# Designing a nanobody against a putative Bacillaceae acetyltransferase

Let's begin with the surface that the nanobody covered on its target, a putative acetyltransferase from Bacillaceae. A helical stretch mixed hydrophobic side chains with polar and charged ones, while a set of strands offered a nonpolar patch and several charged residues. Loops completed the site.

The target sequence: MIKKIIEPSQIELDQIMNIWYQANCDAHDFINKRYWAERIEQVRELIPTATLYVFIKANEIVAFIGLAEHFIAGLFVKQQYRGQGIGQQLLQQAMRDQNSLELAVYCDNKQAVTFYQKNNFAIVEEKLDPAVEAMEYRMEWKR

The starting nanobody: QVQLQESGGGLVQAGGSLRLSCAASGNTSSIRFMGWYRQAPGKEREFVAAIWRNGNAGYADSVKGRFTISRDNAKNTVYLQMNSLKPEDTAVYYCASNLGSYWGQGTQVTVSS

Computed backbone of the complex, before any changes:
Amino acid sequence: MIKKIIEPSQIELDQIMNIWYQANCDAHDFINKRYWAERIEQVRELIPTATLYVFIKANEIVAFIGLAEHFIAGLFVKQQYRGQGIGQQLLQQAMRDQNSLELAVYCDNKQAVTFYQKNNFAIVEEKLDPAVEAMEYRMEWKR
Amino acid sequence: QVQLQESGGGLVQAGGSLRLSCAASGNTSSIRFMGWYRQAPGKEREFVAAIWRNGNAGYADSVKGRFTISRDNAKNTVYLQMNSLKPEDTAVYYCASNLGSYWGQGTQVTVSS
Repeated sequence: MIKKIIEPSQIELDQIMNIWYQANCDAHDFINKRYWAERIEQVRELIPTATLYVFIKANEIVAFIGLAEHFIAGLFVKQQYRGQGIGQQLLQQAMRDQNSLELAVYCDNKQAVTFYQKNNFAIVEEKLDPAVEAMEYRMEWKR
Repeated sequence: QVQLQESGGGLVQAGGSLRLSCAASGNTSSIRFMGWYRQAPGKEREFVAAIWRNGNAGYADSVKGRFTISRDNAKNTVYLQMNSLKPEDTAVYYCASNLGSYWGQGTQVTVSS
């Protein structure tokens, strides 16, 4: 079940932050885990400023997508719930409310790049993220 | 590349106000959000406020109600209006884009008692 959250509770925010940290560490073995750990507090303060859709299973948040207008700030699925179409459903929810979407994804995150390409996102730019010395794609989808 | 330039820091008495500015230049299309962070001597850098391109803004609990972040999209500039300043607000204030992909040089804010 997908739910829109405008102002997450502290419990909801705890669940979201745990997913954010674990998913980023899992997907980005080319980036030191310390990078993600050091940004937990910053991201915790930033997430309530985004539009949030969460996927709920058994009264638990198991995935979320964060949006800033047309920008996907992140799309994350708890490890044990991956491969069940949950990420696809969240992305389709974001697409329903928008005429276009954009995002950044590290080039070495091959699974995410493939996922977005299968969902009709196109790579429109490649540039270095100097914070981690890794190349990023900017990708776009238009209705 | 993105360059960030802060201005507006200085010395102010407690209860006073300051307005910080951060101008972005270069490849600004990569900026998803901009924000302010601060670092007091001997402390870790901490989040202050951030604003998305659409104008949605978030604040650390310590500054809510006293600080206001705003933006001028035409100038690629973000402002931090700091009111009711306290000695605890003394720090170097940094402008940053995204999750720290680009940082300014910092501007000193000193609040005397």

All the structures and binding effects I describe were computed, and none was measured. Residues are numbered sequentially along each chain, without an antibody numbering scheme.

At the outset, the nanobody's CDR1 reached target Phe71, Glu125 and Lys127, its CDR2 lay against Leu46, Thr49 and Ala68, and its CDR3 met Arg39 and Asp129. Every mutation was in the nanobody, and each variant was compared with the parent sequence, meaning the best design up to that point.

## 1. Ser101Tyr

Ser101Tyr, in CDR3, was predicted to bind far worse. The serine had hydrogen-bonded to target Asp129, and with tyrosine the complex could not be modelled reliably. Perhaps the ring was too large to put its hydroxyl in the same place. The starting design remained the parent.

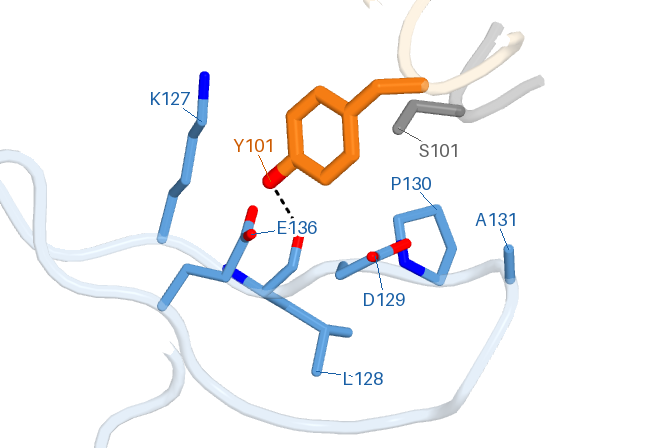
Ser101Tyr near target Asp129 and Pro130, with the old side chain in gray, the new one in orange and target residues in blue. The close-ups each come from a single predicted structure, whose polar contacts are dashed; a bond that most other predictions lack is treated as absent in the text.

## 2. Arg32Tyr

Arg32Tyr, in CDR1, was expected to enhance affinity. Arginine had rested against target Phe71. Tyrosine kept that contact and added Ala104 and Arg138, while binder Trp52 also reached Phe71. An uncharged ring plausibly suited this aromatic patch better, especially with a target arginine nearby. This variant became the parent sequence.

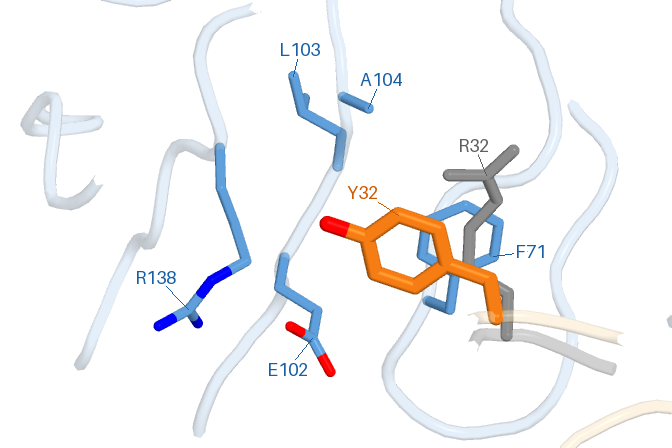
Arg32Tyr with target Phe71, Ala104 and Arg138.

## 3. Arg53Val

With Arg53Val, in CDR2, the nanobody was predicted to bind worse. A salt bridge to target Glu102 gave way to glancing contact with Ala68 and Glu69, and the neighbouring binder Trp52 lost its packing against Leu46 and Phe71. Valine probably lacked the necessary reach and charge, and arginine stayed.

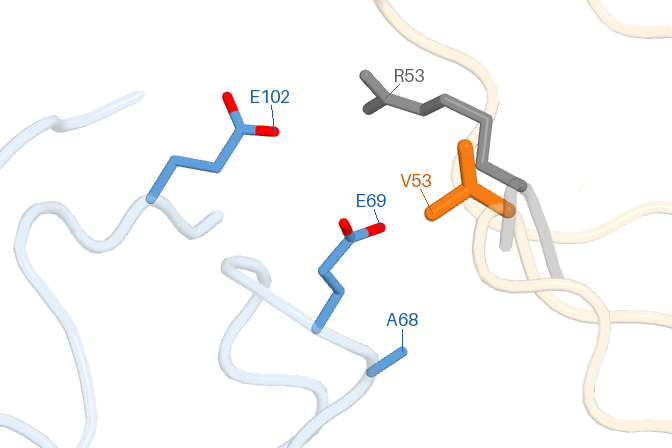
Arg53Val with target Ala68, Glu69 and Glu102.

## 4. Tyr32Arg/Trp52Ala

Tyr32Arg/Trp52Ala was expected to reduce affinity greatly and was dropped. Reverting position 32 gave up target Ala104 and Arg138. In CDR2, Trp52 had covered target Leu46, Ala68, Phe71 and Ala73 and hydrogen-bonded to Thr49, whereas alanine only grazed Thr49. Losing the indole was probably costly, although its share was not isolated.

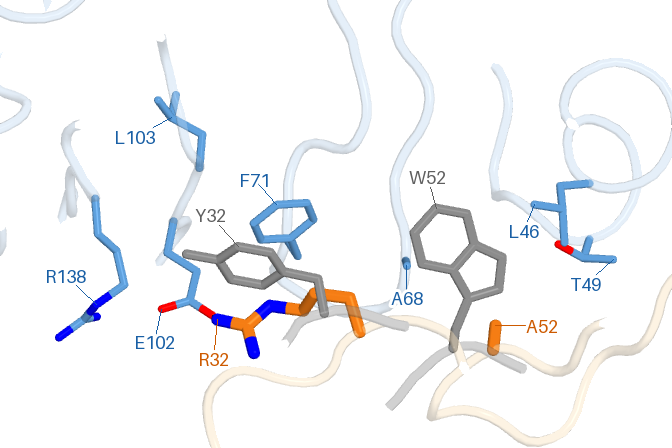
Tyr32Arg/Trp52Ala with target Leu46, Thr49, Ala68, Phe71 and Arg138.

## 5. Arg53Phe

The Arg53Phe variant was predicted to bind far worse, leaving the parent unchanged. Phenylalanine could not replace the salt bridge to target Glu102, but no dependable model of the complex emerged, so I cannot tell you what the ring touched.

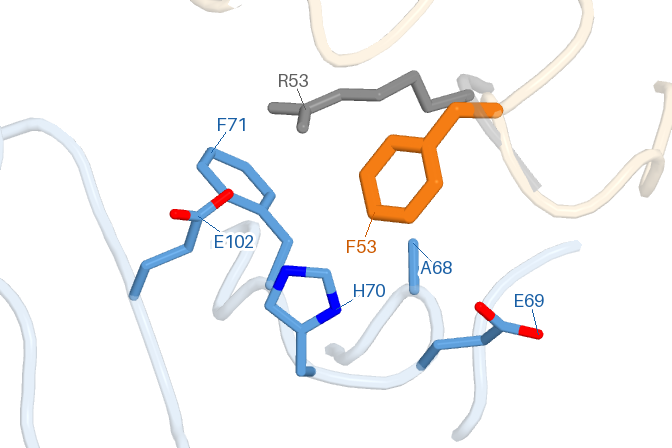
Arg53Phe with target Glu69, His70, Phe71 and Glu102.

## 6. Ser30Trp

Back in CDR1, Ser30Trp was predicted to bind better. Serine had touched target Lys127. Tryptophan spread across Glu125 to Lys127 and Glu136 to Arg138, and hydrogen-bonded to Glu125. Remember that long charged side chains have nonpolar stems, which may have given the indole a surface to lie on. Trp30 was carried forward.

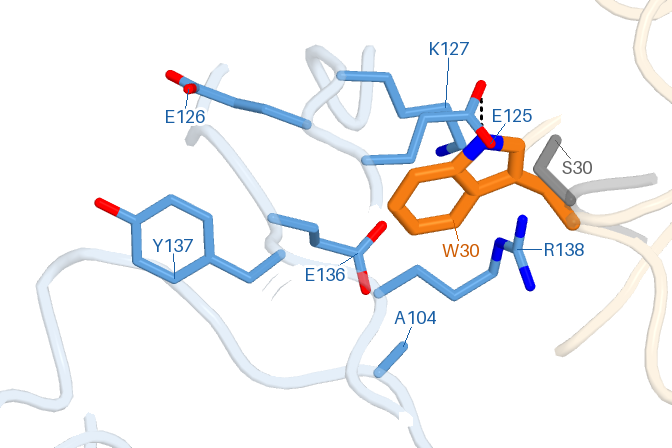
Ser30Trp with target Glu125, Lys127, Tyr137 and Arg138.

## 7. Ala50Pro

Ala50Pro, in CDR2, left predicted affinity about the same. Proline turned a marginal contact with target Leu46 into closer packing, and binder Leu99 gained target Gln42. The added contacts brought no evident benefit, so the parent kept alanine.

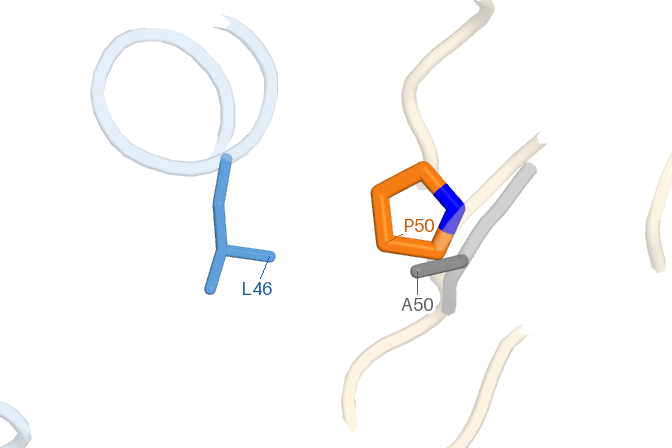
Ala50Pro beside target Leu46.

## 8. Tyr32His/Gly58Leu

Tyr32His/Gly58Leu was expected to reduce affinity sharply. Histidine kept target Phe71 and exchanged Ala104 for Glu102. In CDR2, leucine pressed against target Glu45, Leu46 and Thr49, which glycine had only skirted, while binder Phe47 lost Glu45. The contacts do not readily explain so large a drop, and either mutation could have caused it. Neither was kept.

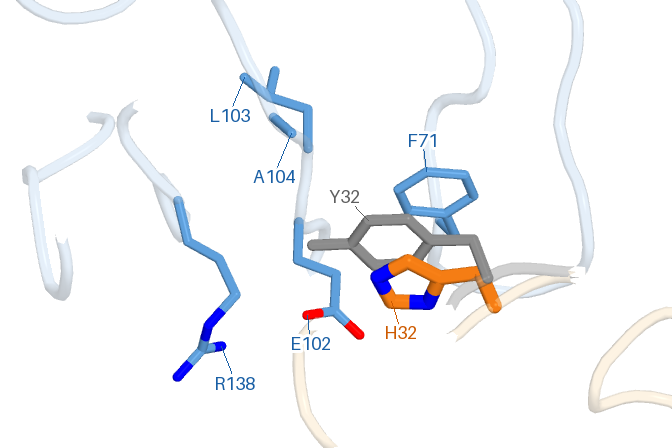
Tyr32His with target Phe71, Glu102 and Ala104.

## 9. Ser29Arg/Tyr102His

Together, Ser29Arg/Tyr102His were expected to enhance affinity. In CDR1, serine had hardly reached the target, whereas arginine formed a salt bridge with Glu125. It also came near the like charge of target Arg138, and binder Asn27 lost its hydrogen bond to Glu125. In CDR3, histidine lay against target Pro130 just as tyrosine had. The salt bridge is a tempting explanation, but neither mutation was tested alone. Both entered the parent sequence.

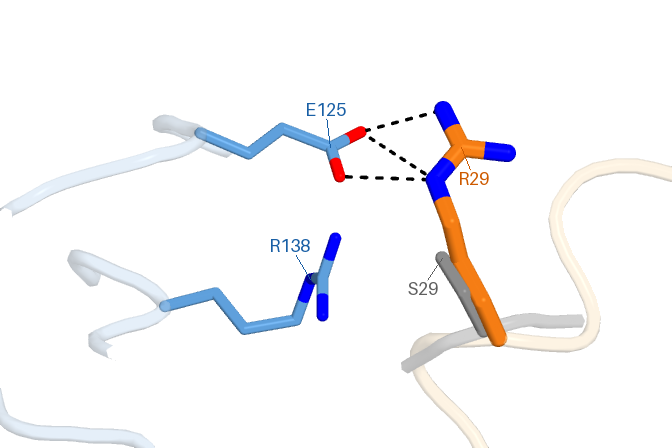
Ser29Arg with target Glu125 and Arg138.

## 10. Ala50Arg/Trp52Arg

The Ala50Arg/Trp52Arg variant was predicted to bind far worse and was discarded. Both original residues had contacted target Leu46, with Trp52 also covering Thr49, Ala68, Phe71 and Ala73. The variant could not be placed with confidence, possibly because this largely nonpolar patch offered little compensation for burying charge.

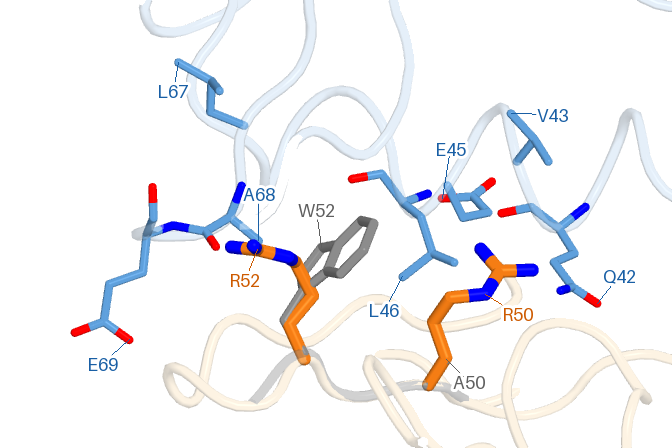
Ala50Arg/Trp52Arg laid onto the parent's pose, with target Gln42, Glu45, Leu46 and Ala68.

## 11. Ala57Trp

Ala57Trp, also in CDR2, was expected to reduce affinity. For all its size, tryptophan only brushed target Thr49, as alanine had. Contacts shifted elsewhere: binder Asn54 and Leu99 gained packing, while Phe47 lost target Gln42 and Trp52 lost target Leu46. The cost may therefore have been indirect. Alanine remained.

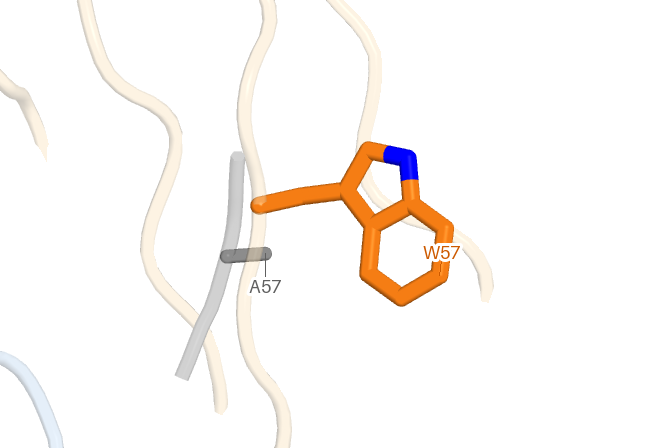
Ala57Trp, with no target residue close enough to be drawn.

## 12. Gly100Thr

In CDR3, Gly100Thr was predicted to bind worse. Glycine had scarcely met target Ala131, and threonine added a hydrogen bond to target Arg39, so the contacts do not explain the result. The loop may have needed glycine's backbone freedom. The parent sequence stood.

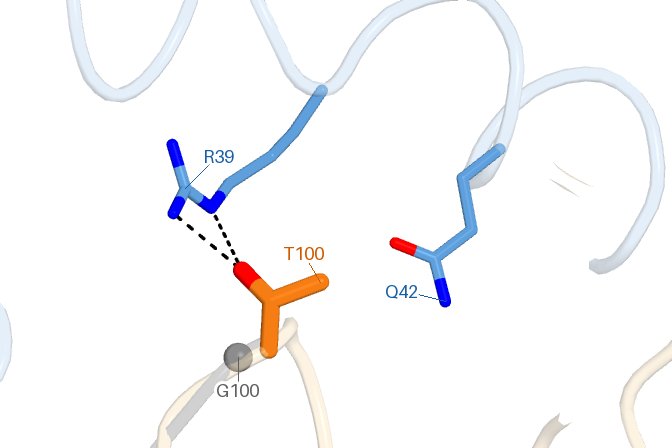
Gly100Thr with target Arg39 and Gln42.

## 13. Phe33Leu/Leu99Met

With Phe33Leu/Leu99Met, the nanobody was predicted to bind better. In CDR1, Leu33 preserved the packing against target Leu46. In CDR3, Met99 kept the backbone hydrogen bond to target Arg39, while its packing moved from Arg39 and Gln42 to Gln42 and Val43.

Elsewhere, binder Arg29 switched its salt bridge from target Glu125 to Glu140, Asn27 regained Glu125, and Tyr32 lost Ala104. The new side chains may have fitted the helix more comfortably, though I cannot credit either alone. Both were carried forward.

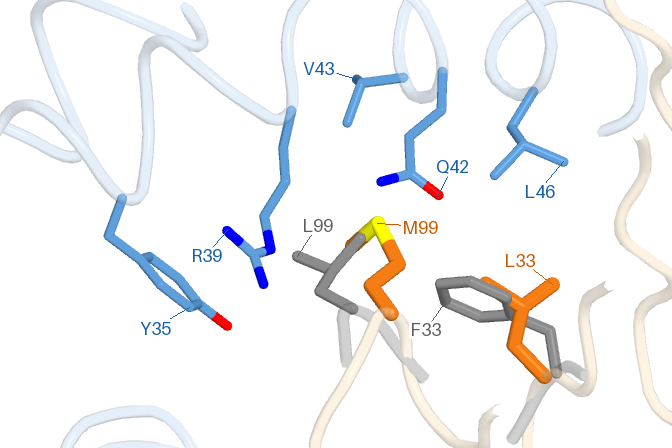
Phe33Leu/Leu99Met with target Arg39, Gln42, Val43 and Leu46.

## 14. Arg53Val

Tried on this newer parent, Arg53Val was again expected to reduce affinity and was not kept. This time arginine had only light contact with target His70 and Glu102. Valine grazed Ala68, and binder Arg29 regained a salt bridge to target Glu125. A broken salt bridge therefore cannot be the whole story at position 53, and longer-range attraction to the acidic surface may have mattered.

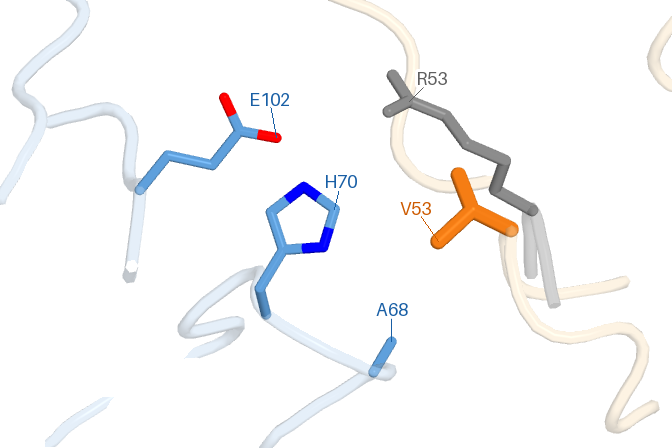
Arg53Val with target Ala68, His70 and Glu102.

## 15. Trp52Ala/Met99Leu

Trp52Ala/Met99Leu was predicted to bind far worse, so the parent stayed. Alanine lost the hydrogen bond to target Thr49 and the packing against Phe71 and Ala73, retaining only a faint touch on Ala68. Leucine kept target Gln42 but lost Val43 and the backbone bond to Arg39, and binder Ser101 let go of target Asp129. The missing indole again seems a likely contributor, alongside the reversion.

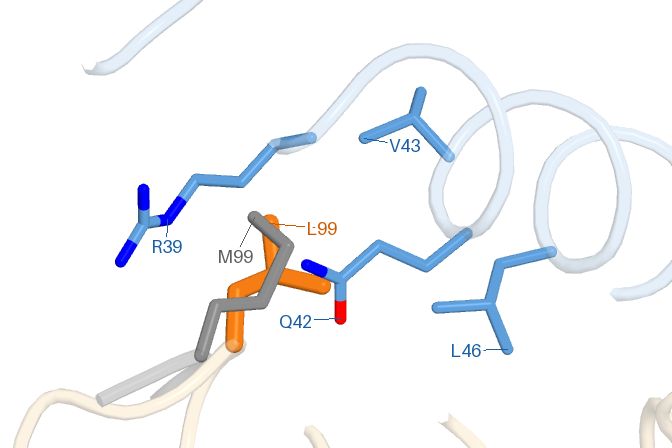
Met99Leu with target Arg39, Gln42, Val43 and Leu46.

## What this target wants from a binder

The best design was variant 13, carrying Ser29Arg/Ser30Trp/Arg32Tyr/Phe33Leu/Leu99Met/Tyr102His. It was predicted to bind far better than the starting nanobody, with a confidently modelled interface.

Its sequence: QVQLQESGGGLVQAGGSLRLSCAASGNTRWIYLMGWYRQAPGKEREFVAAIWRNGNAGYADSVKGRFTISRDNAKNTVYLQMNSLKPEDTAVYYCASNMGSHWGQGTQVTVSS

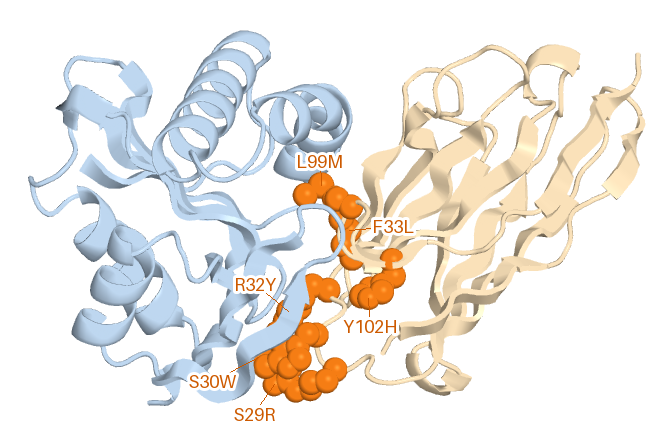
The whole final complex, with the target in pale blue, the binder in pale orange and side chains that differ from the start as orange spheres.

So what should you take away? The predictions favored aromatic side chains facing the target's strands: Trp30 near target Glu125 and Arg138, and Tyr32 against Phe71, each supported by a single mutation. They also favored keeping Trp52 over target Ala68, Phe71 and Ala73, though it was only ever replaced in paired mutations.

Near the target's glutamates, the predictions favored arginine at binder position 53, as well as Arg29 when paired with His102. Along the helix they favored the nonpolar pair Leu33 and Met99, and further along CDR3 the small residues Gly100 and Ser101.

They argued against arginines at both 50 and 52, valine or phenylalanine at 53, and the bulkier residues tried at 57, 100 and 101. An extra contact or hydrogen bond was not, by itself, enough to improve predicted binding.